Researcher: The target is the UPF0235 protein FGU64_12710, with this sequence: MSGPVRPRDDGIDVFVRLTPKSSIDALEGVAEAADGSTHLKARVRAVPEKGAANAALEKLLAKVLGVPLSTVNVVAGGTSRLKTIRITGDAATLAHAVGRLTLG

The starting binder is an antibody Fv: VH: QVQLVQSGAEVKKPGSSVKVSCKASGYSITNSLMSWVRQAPGQGLEYLGYIILLIGFTNYNDKFKGRVTITADKSTSTAYMELSSLRSEDTAVYYCARLQLGIGHKNKDVWGQGTMVTVSS VL: DVVMTQSPLSLPVTLGQPASISCRSSQSLLHFEGINFLYWFQQRPGQSPRRLIYKASNRDSGVPDRFSGSGSGTDFTLKISRVEAEDVGVYYCMQGFQASLTFGQGTKLEIK

Here is the predicted structure of the unmutated complex.
């Protein structure tokens, strides 16, 4: 299904819509894009320069998932708000952790 | 108010498949974790798998080696568990359950009434 | 898989006396924010299970205050301060920290 998490052999890809230059660093749940696909929403304080906002998103995800920062990398969506973040590790463990953050 | 209602009891032959339904009312199945748990006669609870529709994720107990398939239909508010290549040791009561496993505290667990599946030659 | 080990597996108790059930996990269930993903369920004869305790120590609404949960990391305890006849059944711990959820073997509580 085209949910916000895609399993890989060596981890997961997470699809995130990032709002930079915000008052907070936070994950804000799941939303649907115009093409019917779904993604996580995130805000970071960092300015909308490519390197700063992406680095802040990597730090936010590493923190809330409880994984080493080195395992979290923005791999697509350089100038776009819609990012693909690759997280290395056990795919089921990582997907379960995302579930814990998004379920009420 | 909030309910999970399962399909009726089934008697199956070894080698066949069974598909148990679990219809939810009083809440949205999109925003919850729906799990399947079974209990053989006189035995403990055994996890089969779960689905989280919100993030598009399904987990299965590796013990079943791909024999379990869990799906859900948002439009009918119904989850399904299919167990294939049935054996006599698969005779059990099968439960669906909405489990609250998130960091939040919004919802209580809800369990279906159970579906007896008997596998006999 | 995370292995959940309960003791005792059989627990005969005199009415009005306390009962204690131990649950040990093969891995820590403690999240970095201080949350233990450990749950206690009760199954009365002939009924579906119901949750008593979530996140190690929190009682669900409608659960009598004679039930309490404690512990952290790998060692957890469910206590009943004064056992009543309605407490007869099987008690299970479950971990929700790893994706493949696992239950303890169950502890059958009986009135002797």
């Amino acid at each position: 299904m085209s949910g916000p998490v895609r399993p890989r052999d060596d981890g997961i890809d997470v699809f995130v819509r990032l709002t930079p230059k915000s008052s907070i660093d936070a994950l804000e749940g799941v939303a649907e894009a115009a093409d019917g696909s779904t993604h996580l929403k995130a805000r970071v304080r960092a300015v909308p320069e490519k390197g700063a906002a992406n680095a802040a998103l990597e730090k936010l995800l590493a923190k809330v998932l409880g994984v080493p920062l080195s395992t979290v990398n923005v791999v697509a969506g350089g100038t776009s708000r819609l990012k693909t973040i690759r997280i290395t590790g056990d795919a089921a463990t990582l997907a379960h952790a995302v579930g814990r953050l998004t379920l009420g | 108010q909030v309910q999970l209602v399962q399909s009726g009891a089934e008697v199956k032959k070894p080698g066949s498949s069974v598909k148990v339904s679990c219809k939810a009312s009083g809440y949205s199945i999109t925003n919850s974790l729906m799990s399947w748990v079974r209990q053989a006669p006189g035995q403990g609870l055994e996890y089969l798998g779960y689905i989280i529709l919100l993030i598009g994720f399904t987990n299965y107990n590796d013990k079943f080696k791909g024999r379990v398939t869990i799906t859900a239909d948002k439009s009918t508010s119904t989850a399904y568990m299919e167990l294939s290549s049935l054996r006599s040791e698969d005779t059990a009561v099968y439960y669906c359950a909405r489990l609250q496993l998130g960091i939040g505290h919004k919802n209580k667990d809800v369990w279906g009434q159970g579906t007896m599946v008997t596998v006999s030659s | 898989d995370v292995v959940m080990t309960q003791s005792p597996l059989s627990l005969p108790v005199t009415l009005g006396q306390p009962a204690s059930i131990s649950c040990r996990s093969s891995q820590s269930l403690l999240h970095f924010e201080g949350i233990n993903f450990l749950y206690w369920f009760q199954q009365r004869p002939g009924q579906s299970p119901r949750r008593l305790i979530y996140k190690a120590s929190n009682r669900d609404s409608g659960v009598p205050d004679r039930f309490s949960g404690s512990g952290s990391g790998t060692d957890f305890t469910l206590k009943i301060s004064r056992v009543e006849a309605e407490d007869v059944g099987v008690y299970y711990c479950m971990q929700g920290f790893q994706a493949s959820l696992t239950f303890g073997q169950g502890t059958k509580l009986e009135i002797k």

Where does it sit?

Modeller: Mainly on the target's C-terminal helix, around His96 and Arg100, reaching nearby Val5, Val64 and Leu103. Numbering is sequential along each chain, not by an antibody scheme. Every structure and binding outcome here is computed rather than measured.

Researcher: Heavy-chain His105 grazes target Gly104, and heavy-chain Lys108 has no lasting contact. Does His105Ser + Lys108Ser strengthen binding?

Modeller: Yes, predicted binding strengthens, and both mutations are kept. The serines add no contacts, so the interface does not explain the gain.

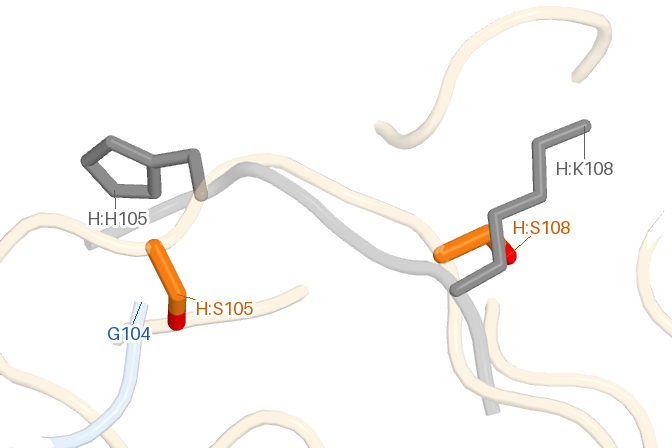
Heavy-chain His105Ser + Lys108Ser near target Gly104, with old side chains gray, new ones orange and target residues blue. Only one of the repeated predictions is pictured each time, with dashes for its possible hydrogen bonds; only those that persist from model to model count as bonds in the text.

Researcher: Heavy-chain Leu33 rests on target Leu103, and heavy-chain Phe57 on target Ala92 and Ala95. Does Leu33Val + Phe57Tyr improve recognition over the best design so far?

Modeller: No, modelled recognition worsens. Both positions keep their partners, and light-chain His31 even gains a hydrogen bond to the backbone of target Val64. Valine may fill its space less well, or the added hydroxyl may suit the alanines poorly.

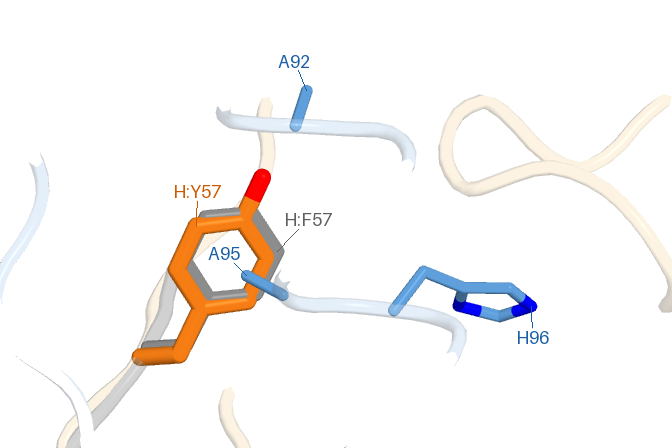
Heavy-chain Phe57Tyr with target Ala92, Ala95 and His96.

Researcher: Light-chain Phe37 lies against target Arg100. True or false: Phe37Tyr would boost affinity.

Modeller: False; predicted affinity goes down. Tyrosine keeps the same contact, so perhaps its hydroxyl loses water without finding a partner.

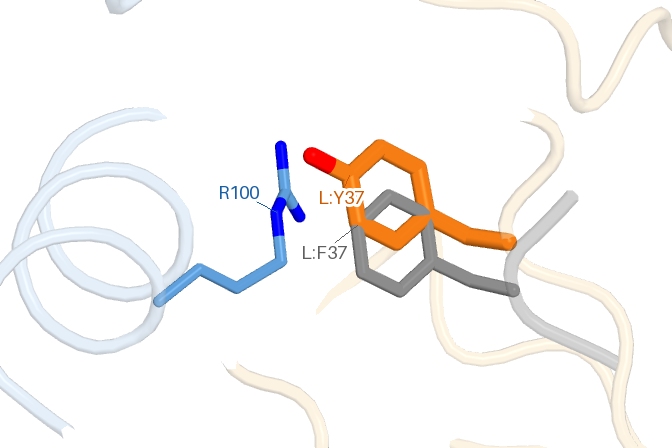
Light-chain Phe37Tyr with target Arg100.

Researcher: Heavy-chain Phe57 covers the two target alanines, while light-chain Phe97 touches target Arg100 and hydrogen-bonds to it through its own backbone. Does Phe57Val + Phe97Tyr strengthen binding?

Modeller: No, computed binding stays about the same, and neither is kept. Heavy-chain Val57 trades target Ala92 for Val5, and light-chain Tyr97 retains both interactions. One nonpolar contact may be replacing another.

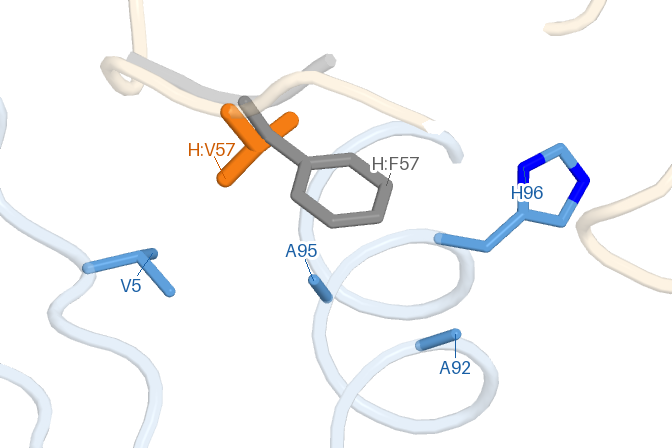
Heavy-chain Phe57Val with target Val5, Ala92, Ala95 and His96.

Researcher: Heavy-chain Gly102, in CDR-H3, just reaches target Arg100 and Leu103. Does Gly102Phe confer improved recognition?

Modeller: No, predicted recognition worsens greatly. The ring meets target His96, Gly99, Arg100 and Leu103, but heavy-chain Ile103 loses its backbone-to-backbone hydrogen bond with target Arg100. The bulk probably displaces the loop, costing more than the new packing repays.

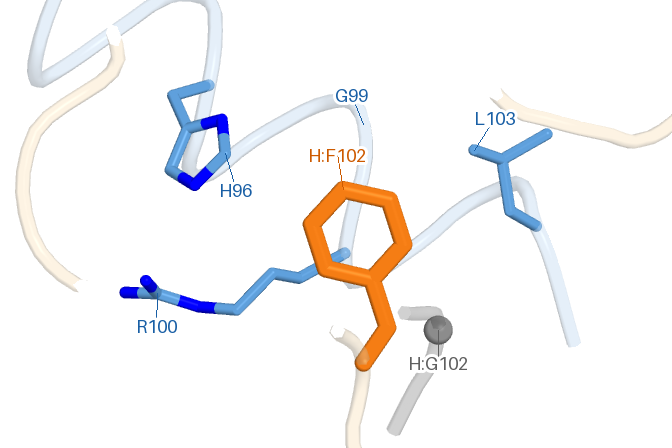
Heavy-chain Gly102Phe with target His96, Gly99, Arg100 and Leu103.

Researcher: Heavy-chain Ile55 contacts target Pro4 and Val5, heavy-chain Gly56 has no stable partner, and light-chain Phe97 holds target Arg100. True or false: Ile55Leu + Gly56Tyr + Phe97Leu would boost affinity.

Modeller: False; expected affinity stays level, so none is kept. Heavy-chain Leu55 touches target Pro4 and Val98, and the tyrosine covers target Met1 through Gly3. Light-chain Leu97 retains only the backbone bond, and heavy-chain Leu54 leaves target Thr102. Gains and losses may cancel.

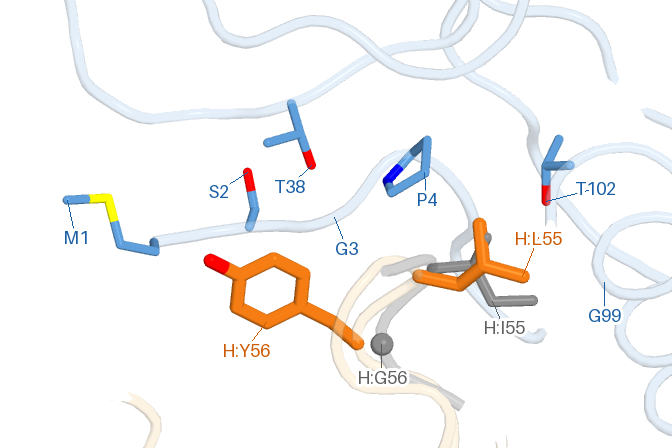
Heavy-chain Ile55Leu + Gly56Tyr with target Met1, Ser2, Gly3 and Pro4.

Researcher: Heavy-chain Phe57 sits on target Ala92 and Ala95, and heavy-chain Ser105 brushes target Gly104. Does Phe57Ile + Ser105Arg strengthen binding?

Modeller: No, predicted binding gets weaker. The isoleucine reaches target Val5 and Ala95, while the arginine finds no steady partner. Heavy-chain Leu54 loses target Thr102 and light-chain Ala99 loses target Ala92, suggesting a looser fit.

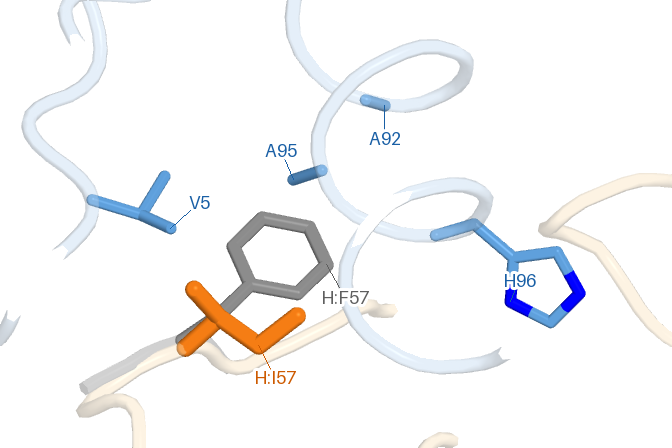
Heavy-chain Phe57Ile with target Val5, Ala92, Ala95 and His96.

Researcher: Heavy-chain Leu54 touches target Val30 and Thr102; light-chain Phe32 touches target Lys63, Val64 and Gly66. Does Leu54Tyr + Phe32Trp improve recognition?

Modeller: No, modelled recognition is much worse. Both rings pack against the target, the tyrosine hydrogen-bonds to target Thr102, and the tryptophan to the backbone of target Lys63. However, light-chain Ala99 loses target Ala92. Larger rings may shift the binder, though the contacts hardly explain so large a drop.

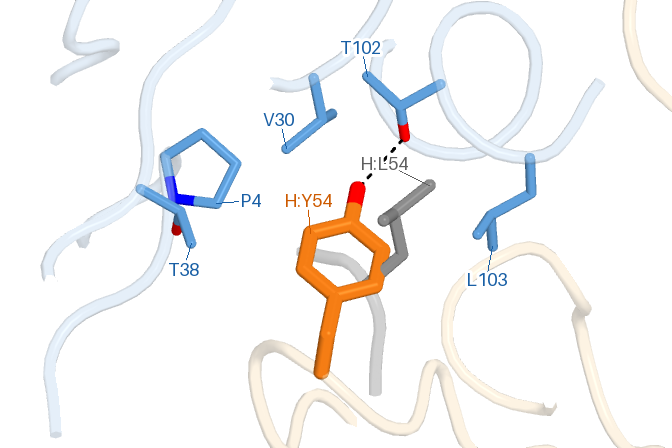
Heavy-chain Leu54Tyr with target Pro4, Val30, Thr102 and Leu103.

Researcher: Heavy-chain Asn31 skims target Leu103 and Gly104, heavy-chain Gly102 skims target Arg100 and Leu103, and light-chain Ala99 fits against target Ala92 and His96. True or false: Asn31Met + Gly102Trp + Ala99Asn would boost affinity.

Modeller: False; predicted affinity falls sharply, and the binder cannot be placed reliably. Crowding by tryptophan would agree with heavy-chain Gly102Phe, but the other mutations may contribute.

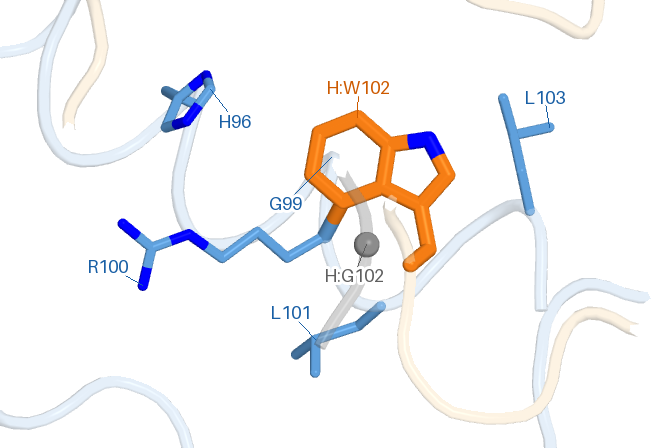
Heavy-chain Gly102Trp with target His96, Gly99, Arg100 and Leu103.

Researcher: Heavy-chain Thr58, in CDR-H2, makes no persistent target contact. Does Thr58Ile strengthen binding?

Modeller: Yes, computed binding strengthens, making this the best design so far. The isoleucine has no steady contact either, but heavy-chain Ile51 now meets target Met1. The effect may be indirect, through a more hydrophobic surface for the target's N-terminus.

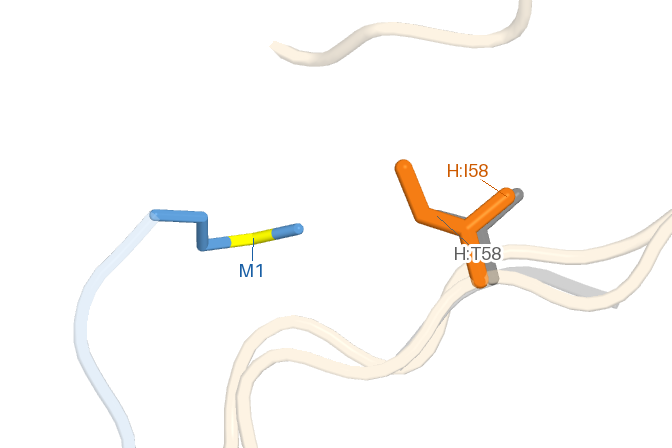
Heavy-chain Thr58Ile with target Met1.

Researcher: Heavy-chain Leu101 grazes target His96 and Arg100. Light-chain Phe37 leans on that arginine, and the backbone of light-chain Gly96 hydrogen-bonds to that histidine. Does Leu101Val + Phe37Ser + Gly96Leu improve recognition?

Modeller: No, predicted recognition is far poorer, with no dependable binding geometry. Removing the ring and enlarging the glycine could disrupt the hold on the helix, but their effects cannot be separated from the valine's.

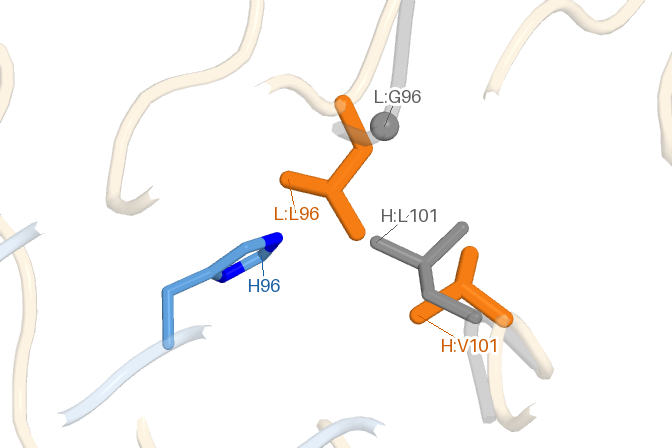
Light-chain Gly96Leu + heavy-chain Leu101Val, overlaid on the earlier design's pose, with target His96.

Researcher: Heavy-chain Ile51 touches target Met1, heavy-chain Phe57 the two target alanines, and light-chain Phe37 target Arg100. True or false: Ile51Pro + Phe57Val + Phe37Tyr would boost affinity.

Modeller: False; expected affinity drops steeply, and the complex is too uncertain to assign contacts. Proline may distort the base of CDR-H2, and light-chain Phe37Tyr is already unfavorable alone.

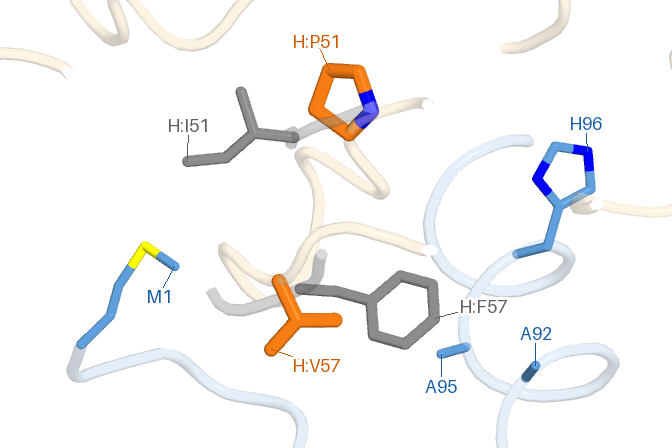
Heavy-chain Phe57Val + Ile51Pro, overlaid on the earlier design's pose, with target Met1, Ala92, Ala95 and His96.

Researcher: Heavy-chain Leu54 rests on target Val30 and Thr102, and light-chain Phe32 on target Val64 and Gly66. Does Leu54Met + Phe32Asp strengthen binding?

Modeller: No, predicted binding gets much weaker. Methionine keeps only target Val30, and aspartate scarcely reaches target Gly66. Heavy-chain Ile51 loses target Met1, while heavy-chain Ile103 and light-chain Phe97 stop packing against target Arg100. A carboxylate may be unwelcome near backbone carbonyls, though the methionine could share the blame.

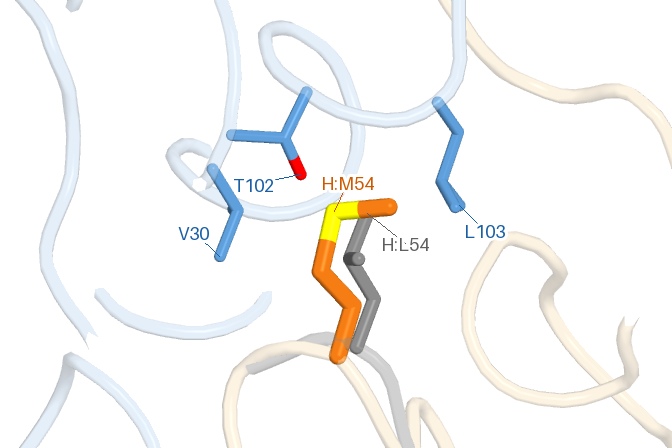
Heavy-chain Leu54Met with target Val30, Thr102 and Leu103.

Researcher: Heavy-chain Leu101 brushes target His96 and Arg100, heavy-chain Gly104 has no regular contact, and light-chain Phe32 covers target Val64 and Gly66. Does Leu101Gln + Gly104Asn + Phe32Gln improve recognition?

Modeller: Yes, modelled recognition improves, and all three are kept. Light-chain Gln32 hydrogen-bonds to the backbone of target Lys63 and Val64. Heavy-chain Gln101 only grazes target Arg100, and heavy-chain Asn104 has no stable partner. An amide can donate to free carbonyls at a helix end, a plausible reason, although no variant isolates it.

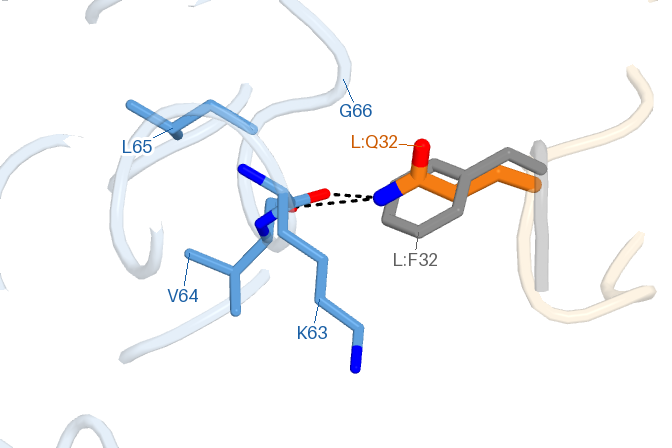
Light-chain Phe32Gln with target Lys63, Val64, Leu65 and Gly66.

Researcher: Heavy-chain Gly56 skims the target's N-terminus, heavy-chain Phe57 contacts target Pro7, Ala92 and Ala95, and heavy-chain Ser105 brushes target Gly104. True or false: Gly56Asn + Phe57Leu + Ser105Tyr would boost affinity.

Modeller: False; predicted affinity goes down. The leucine keeps only target Ala95, and the other two make glancing contacts. New contacts form elsewhere with target Val64, Gly99 and Thr102, but heavy-chain Ile51 and Leu54 lose packing, and heavy-chain Ile55 loses its backbone bond to target Val5. CDR-H2 probably sits less snugly.

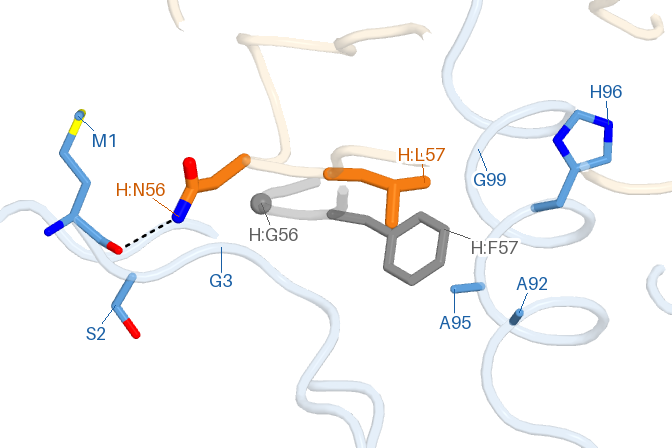
Heavy-chain Phe57Leu + Gly56Asn with target Met1, Ser2, Gly3, Ala92 and Ala95.

Researcher: Which design is best overall?

Modeller: The one carrying heavy-chain Thr58Ile + Leu101Gln + Gly104Asn + His105Ser + Lys108Ser and light-chain Phe32Gln. Its interface is confidently modelled, and its predicted binding is far better than the start's. Its sequence is: VH: QVQLVQSGAEVKKPGSSVKVSCKASGYSITNSLMSWVRQAPGQGLEYLGYIILLIGFINYNDKFKGRVTITADKSTSTAYMELSSLRSEDTAVYYCARLQQGINSKNSDVWGQGTMVTVSS VL: DVVMTQSPLSLPVTLGQPASISCRSSQSLLHQEGINFLYWFQQRPGQSPRRLIYKASNRDSGVPDRFSGSGSGTDFTLKISRVEAEDVGVYYCMQGFQASLTFGQGTKLEIK

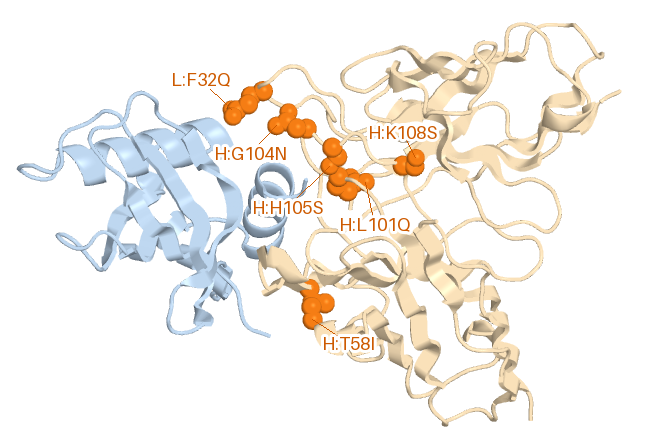
The whole final complex, with the target pale blue, the binder pale orange and side chains that differ from the start as orange spheres.

Researcher: What does this target want from a binder?

Modeller: The predictions favor a close hold on its C-terminal helix. Target His96 hydrogen-bonds with heavy-chain Tyr50 and the backbone of light-chain Gly96. Target Arg100 bonds with the backbones of heavy-chain Ile103 and light-chain Phe97, and lies against light-chain Phe37.

They also favor a hydrophobic CDR-H2: heavy-chain Ile51 and Ile58 both end up on target Met1, heavy-chain Leu54 and Ile55 cover target Val30, Pro4 and Val5, and heavy-chain Phe57 spans target Pro7, Ala92 and Ala95. A neutral hydrogen-bond donor appears to suit light-chain position 32, as serines do heavy-chain 105 and 108, though these gains come only in combinations.

The predictions argue against bulk at heavy-chain Gly102 and a hydroxyl on light-chain Phe37, and less certainly against replacing heavy-chain Leu54 or light-chain Gly96 and Ala99. Extra contacts do not appear to make up for losing a backbone hydrogen bond.